Interviewer: A tyrosine on a strand of this plant acyl-CoA N-acyltransferase meets both chains of an antibody Fv.

The target is: MATSGAATGSSSPPEGEVPKIVWNERQGRFETEDKKAYLGYVLRQDGKVMDIVHTFVPSSKRGMGLASHLCVAAFNHAESHSLSVIPSCSYVSARDLRVEA

The starting antibody is: VH: EVQLVQSGAEVKKPGSSVKVSCKASGGIFKNYAVSWVRQAPGQGLEWMGVIQLKHGDTNYAQKFQGRVTITADESTSTAYMELSSLRSEDTAVYYCARYFRFIFHSQYWGQGTLVTVSS VL: NFMLTQPHSVSESPGKTVTISCTRSSGNIADDQLQWYQQRPGSAPTTVIYEEDKRPSGVPDRFSGSIDSSSNSASLTISGLKTEDEADYYCQSTLDGFEYMVFGGGTKLTVL

How should I read what follows?

Designer: Every structure is computed, and every outcome comes from comparing predicted interfaces, not from measurement. Numbering is sequential along each chain. Antibody residues are labelled heavy or light; the rest, like that tyrosine, Tyr38, are the target's.

Interviewer: Does glutamate in place of heavy Asn31, in CDR-H1, tend to improve or spoil binding?

Designer: It tends to improve predicted binding, and this design becomes the incumbent. Both side chains rest against Val42, so the contacts don't explain the gain.

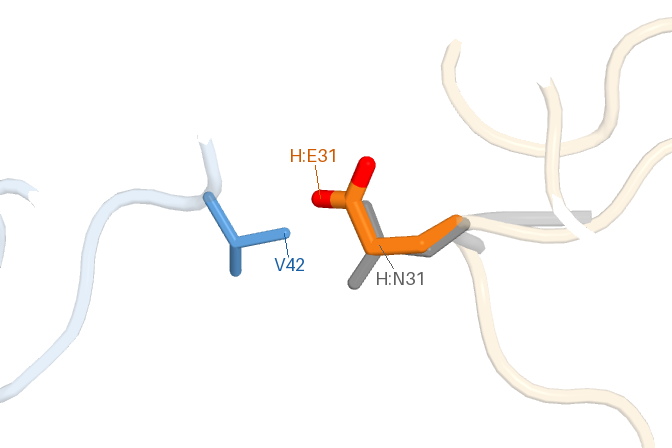
Glutamate (orange) in place of heavy Asn31 (gray, overlaid on the new pose), with target Val42 (blue). Throughout, dashed lines are the polar contacts of just the one model drawn; only those that persist from model to model count as bonds in the text.

Interviewer: Should I expect phenylalanine in place of heavy Tyr108, with arginine in place of light Asp31, to change binding?

Designer: Expect a large change for the worse. Heavy position 108 is marginal either way, but light Asp31 in CDR-L1 gives up its hydrogen bond to Ser60. Arginine also brings positive charge near Lys36, a plausible cause, though neither swap is isolated.

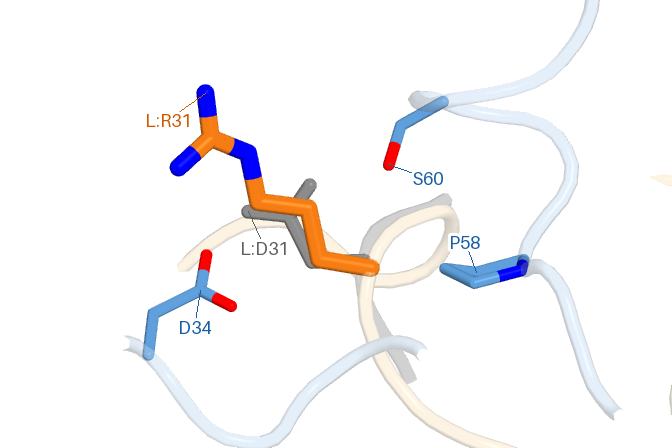
Arginine in place of light Asp31, with target Asp34, Pro58 and Ser60.

Interviewer: Would serine in place of light Glu52 give me a better binder?

Designer: No, a predicted equivalent. This CDR-L2 glutamate hydrogen-bonds to Ser59 and forms a salt bridge with Arg62. Serine does neither, so those contacts look dispensable.

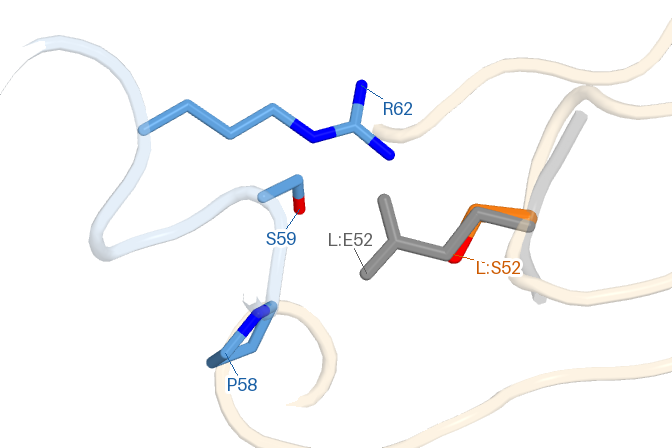
Serine in place of light Glu52, with target Pro58, Ser59 and Arg62.

Interviewer: Does aspartate in place of heavy Glu31, with asparagine in place of heavy His55, help or hurt?

Designer: Neither, as modelled. Aspartate trades Val42 packing for a salt bridge to Arg44, while asparagine, like histidine, lies against Arg26 and bonds to its backbone.

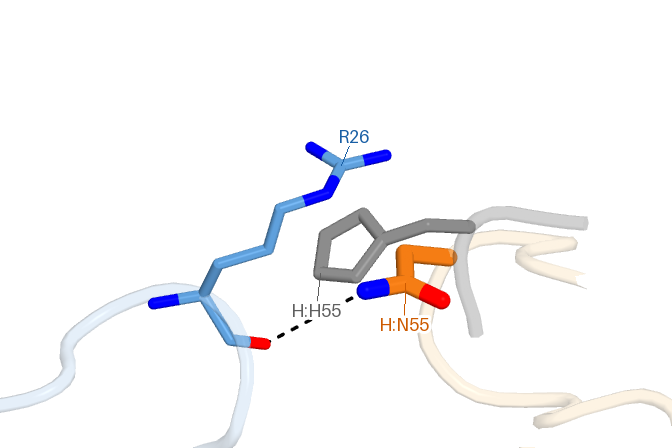
Asparagine in place of heavy His55, with target Arg26.

Interviewer: Is binding left intact by aspartate in place of heavy Gln52 and leucine in place of light Glu51?

Designer: No, it is predicted to be far worse. Aspartate keeps the hydrogen bond to Gln27. Leucine still meets Phe56 but has no polar group to bond with His54, which may be the costly part.

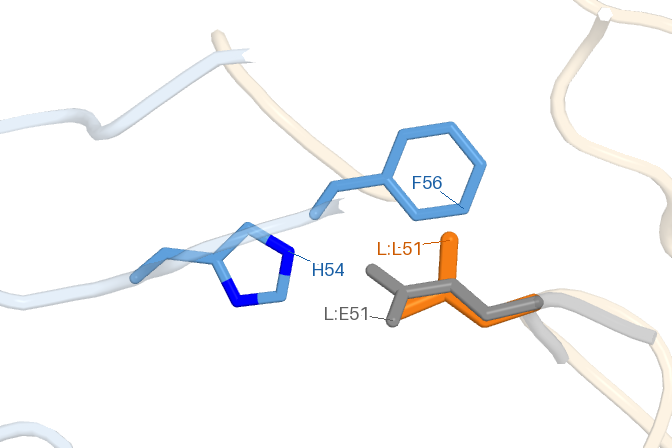
Leucine in place of light Glu51, with target His54 and Phe56.

Interviewer: Would ordering asparagine in place of heavy Arg101 and serine in place of light Arg55 get me a better binder?

Designer: No, a computed equivalent, although the pose shifts. The heavy arginine's bond to the Gln27 backbone disappears, and light position 55 makes no lasting contact either way.

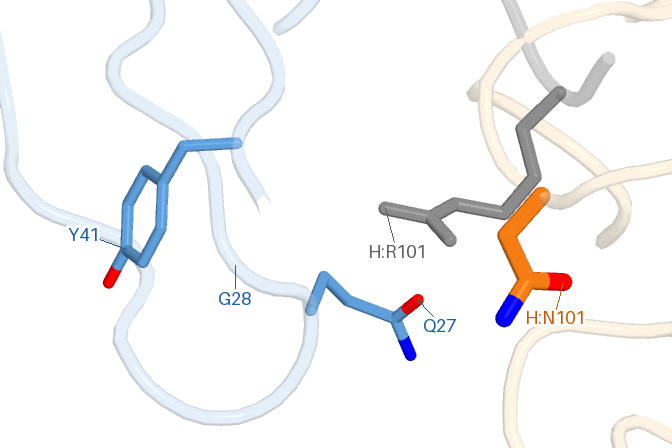
Asparagine in place of heavy Arg101, with target Gln27, Gly28 and Tyr41.

Interviewer: Does serine in place of heavy Ile103, with leucine in place of light Phe98, improve or spoil things?

Designer: It improves the prediction, and both swaps join the incumbent. Serine still sits against His54, and leucine grazes Tyr38 where phenylalanine grazed Arg29. Nearby, heavy Phe102 gains packing against Gly28 and Tyr41. Perhaps smaller side chains let CDR-H3 settle, but neither swap can take sole credit.

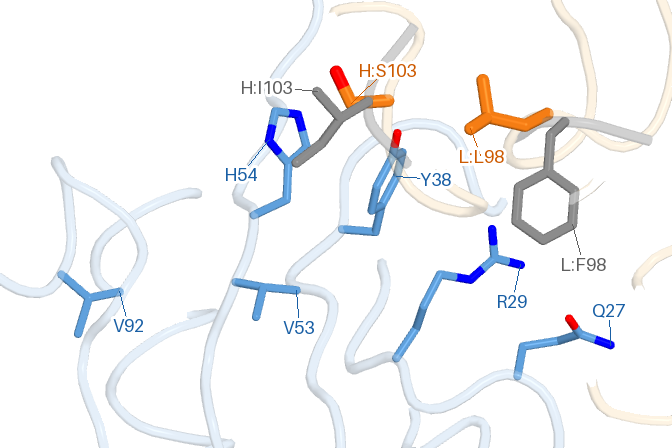
Serine in place of heavy Ile103 and leucine in place of light Phe98, with target Arg29, Tyr38 and His54.

Interviewer: Should arginine in place of light Ala30 and valine in place of light Gln33 change binding?

Designer: Yes, much for the worse in the model. Arginine keeps the backbone bonds to Ser60 and adds bonds to Ser59. Valine retains Phe56 packing but loses glutamine's hydrogen bond to Tyr38, which may outweigh those additions.

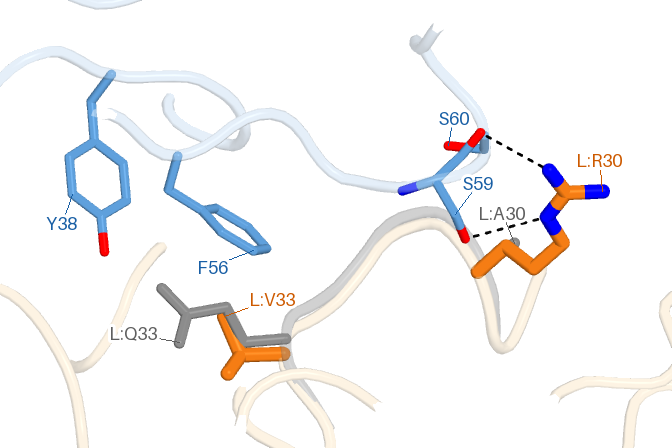
Arginine in place of light Ala30 and valine in place of light Gln33, with target Tyr38, Phe56, Ser59 and Ser60.

Interviewer: Would histidine in place of heavy Gln52 beat the incumbent?

Designer: No, they are predicted to be about level. In the incumbent this glutamine only brushes Gln27, so there seems little to lose when histidine lets go.

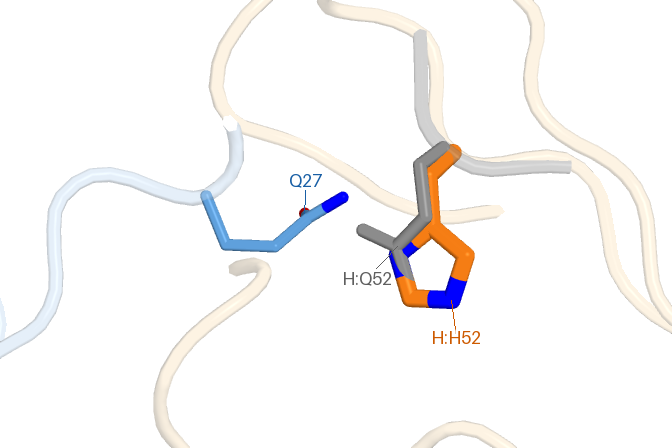
Histidine in place of heavy Gln52, with target Gln27.

Interviewer: Do phenylalanine in place of light Gln33 and tyrosine in place of light Glu52 improve or spoil binding?

Designer: They spoil predicted binding badly. No reliable pose emerges, so the new contacts are unknown. Bulky rings may fit poorly where polar groups bonded to Tyr38, Ser59 and Arg62.

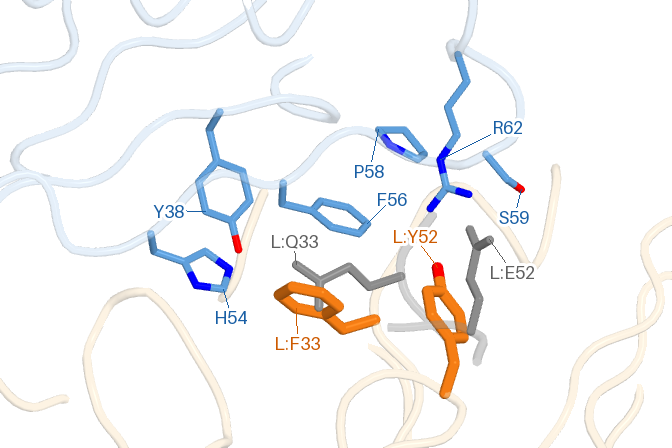
Phenylalanine in place of light Gln33 and tyrosine in place of light Glu52, with target Tyr38, Phe56, Ser59 and Arg62.

Interviewer: Should I expect a change from tyrosine in place of light Asp32 and asparagine in place of light Leu98?

Designer: Expect binding to stay about the same. The salt bridge to Lys36 becomes a hydrogen bond, and asparagine bonds to Tyr38. Light Asp96 now pairs with Lys36, possibly compensating.

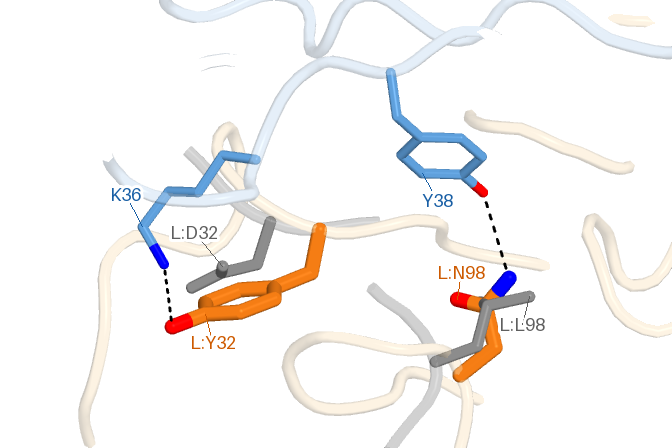
Tyrosine in place of light Asp32 and asparagine in place of light Leu98, with target Lys36 and Tyr38.

Interviewer: Would tryptophan in place of light Asp31 and threonine in place of light Glu52 make a better binder?

Designer: No, a far worse one by prediction, with no trustworthy pose. Since light position 52 tolerates serine, suspicion falls on the large tryptophan, replacing an aspartate that lay against Lys36 and bonded to Ser60.

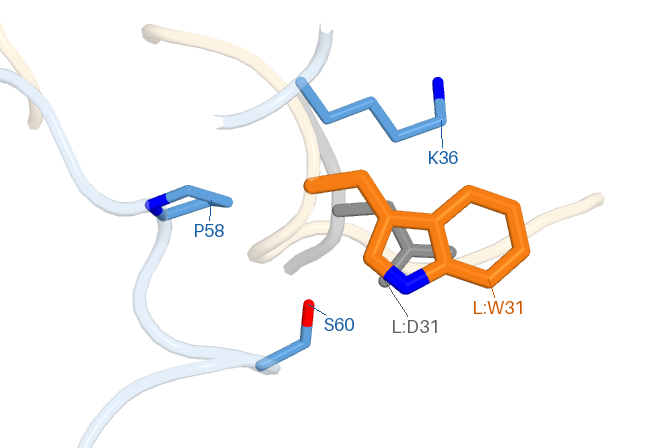
Tryptophan in place of light Asp31, overlaid on the incumbent's pose, with target Lys36, Pro58 and Ser60.

Interviewer: Does methionine in place of both heavy Arg101 and light Glu51 help or harm?

Designer: It greatly harms modelled binding. The hydrogen bonds to the Gln27 backbone and to His54 go, though the light methionine lies against His54 and Phe56. An earlier design copes without that arginine, so the likelier problem is again a nonpolar group facing His54.

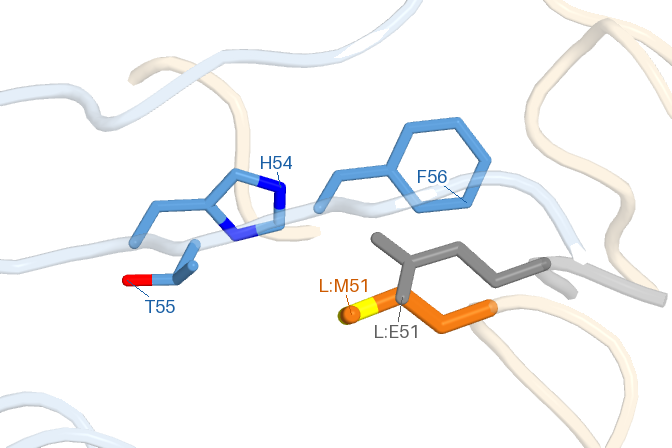
Methionine in place of light Glu51, with target His54, Thr55 and Phe56.

Interviewer: Do tyrosine in place of heavy His55 and histidine in place of heavy Phe100 leave binding intact?

Designer: Essentially intact, as computed. Tyrosine stays against Arg26 without the backbone bond, suggesting that bond is optional. Histidine skims Val53, where phenylalanine has no stable contact in the incumbent.

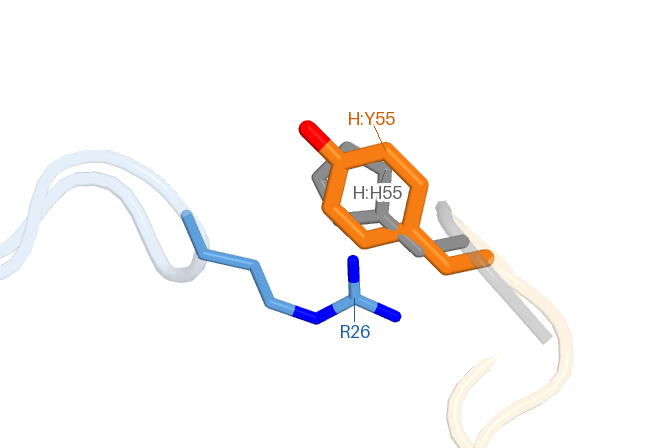
Tyrosine in place of heavy His55, with target Arg26.

Interviewer: Would I get a better binder with tryptophan in place of both heavy Glu31 and light Leu98?

Designer: No, the prediction is far worse. The heavy tryptophan keeps Val42, and the light one bonds to Gln27. Meanwhile heavy Asp57 loses Gln27 and heavy Phe102 loses Tyr41, so the added bulk may disturb neighbours.

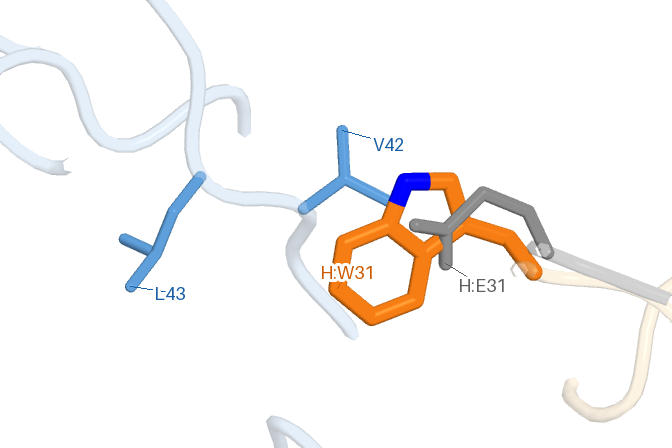
Tryptophan in place of heavy Glu31, with target Val42 and Leu43.

Interviewer: Does threonine in place of heavy Ile28, with asparagine in place of heavy His55, improve or spoil binding?

Designer: It seems to do neither in the model. Heavy position 28 has no firm contact before or after, and asparagine again reproduces histidine's hold on Arg26.

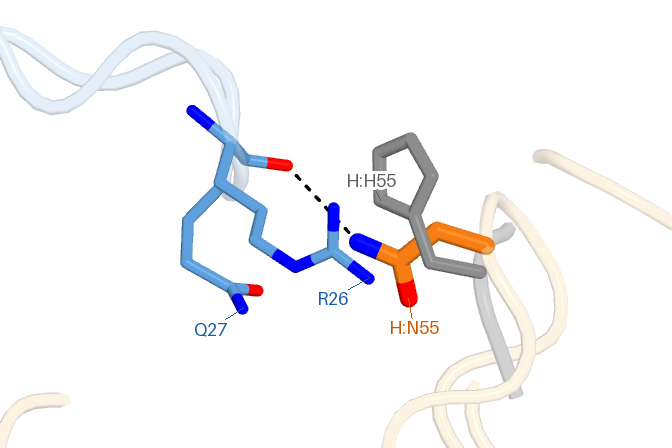
Asparagine in place of heavy His55, with target Arg26 and Gln27.

Interviewer: Should histidine in place of light Glu52 change binding?

Designer: Yes, the expected change is for the worse. Histidine lies against Pro58 and bonds to Ser59 but drops the Arg62 bridge. Serine drops it harmlessly, so the ring's fit is the likelier trouble.

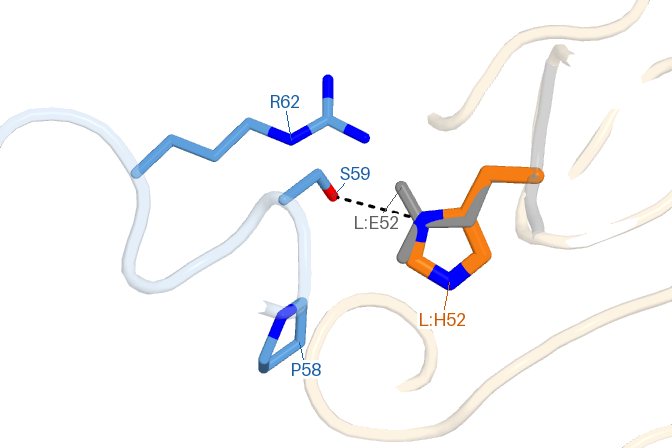
Histidine in place of light Glu52, with target Pro58, Ser59 and Arg62.

Interviewer: Would ordering aspartate in place of light Glu52 and valine in place of light Asp96 give me a better binder?

Designer: Yes, a better predicted binder, and both swaps stay. The shorter acid releases Ser59 but keeps Arg62. In CDR-L3, valine replaces a glancing contact with Lys35 by packing against Tyr38, which heavy Phe104 now meets as heavy Phe102 stops packing there. Nonpolar cover for that ring may help, though neither swap is isolated.

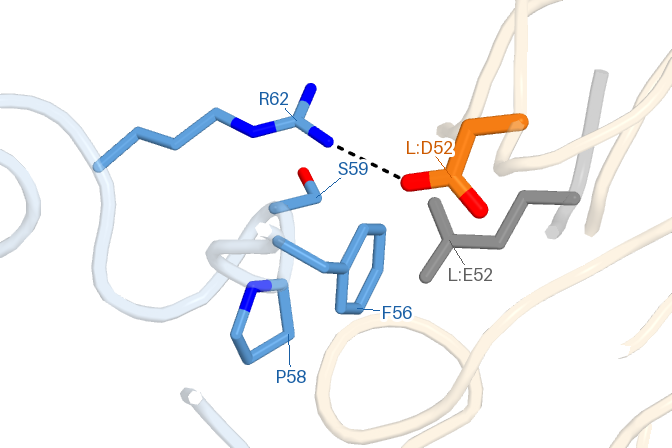
Aspartate in place of light Glu52, with target Phe56, Pro58, Ser59 and Arg62.

Interviewer: Which design is best overall?

Designer: That one, predicted to be far better than the start. It carries heavy Glu31 and Ser103, plus light Asp52, Val96 and Leu98: VH: EVQLVQSGAEVKKPGSSVKVSCKASGGIFKEYAVSWVRQAPGQGLEWMGVIQLKHGDTNYAQKFQGRVTITADESTSTAYMELSSLRSEDTAVYYCARYFRFSFHSQYWGQGTLVTVSS VL: NFMLTQPHSVSESPGKTVTISCTRSSGNIADDQLQWYQQRPGSAPTTVIYEDDKRPSGVPDRFSGSIDSSSNSASLTISGLKTEDEADYYCQSTLVGLEYMVFGGGTKLTVL

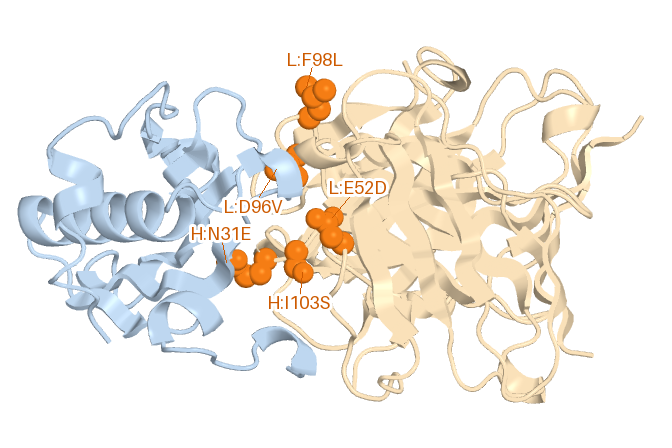
The final complex, target pale blue and antibody pale orange, with side chains changed from the start as orange spheres.

Interviewer: What does this target want from a binder?

Designer: The predictions favor nonpolar packing across its strands: heavy Phe102 over Gly40, Tyr41, Val53 and His54, with heavy Phe104 and light Val96 against Tyr38. They also favor polar partners, namely light Asp31 for Ser60, light Gln33 for Tyr38 and light Glu51 for His54. Every design replacing one of those fares far worse, though always alongside another swap.

Glutamate is favored over asparagine at heavy 31, as are smaller side chains at heavy 103 and light 98 taken together. Light 52 suits an acid or serine, while heavy 55 is forgiving. The predictions argue against rings at light 52, nonpolar replacements at light 33 or 51, bulk or positive charge at light 31, and paired tryptophans at heavy 31 and light 98.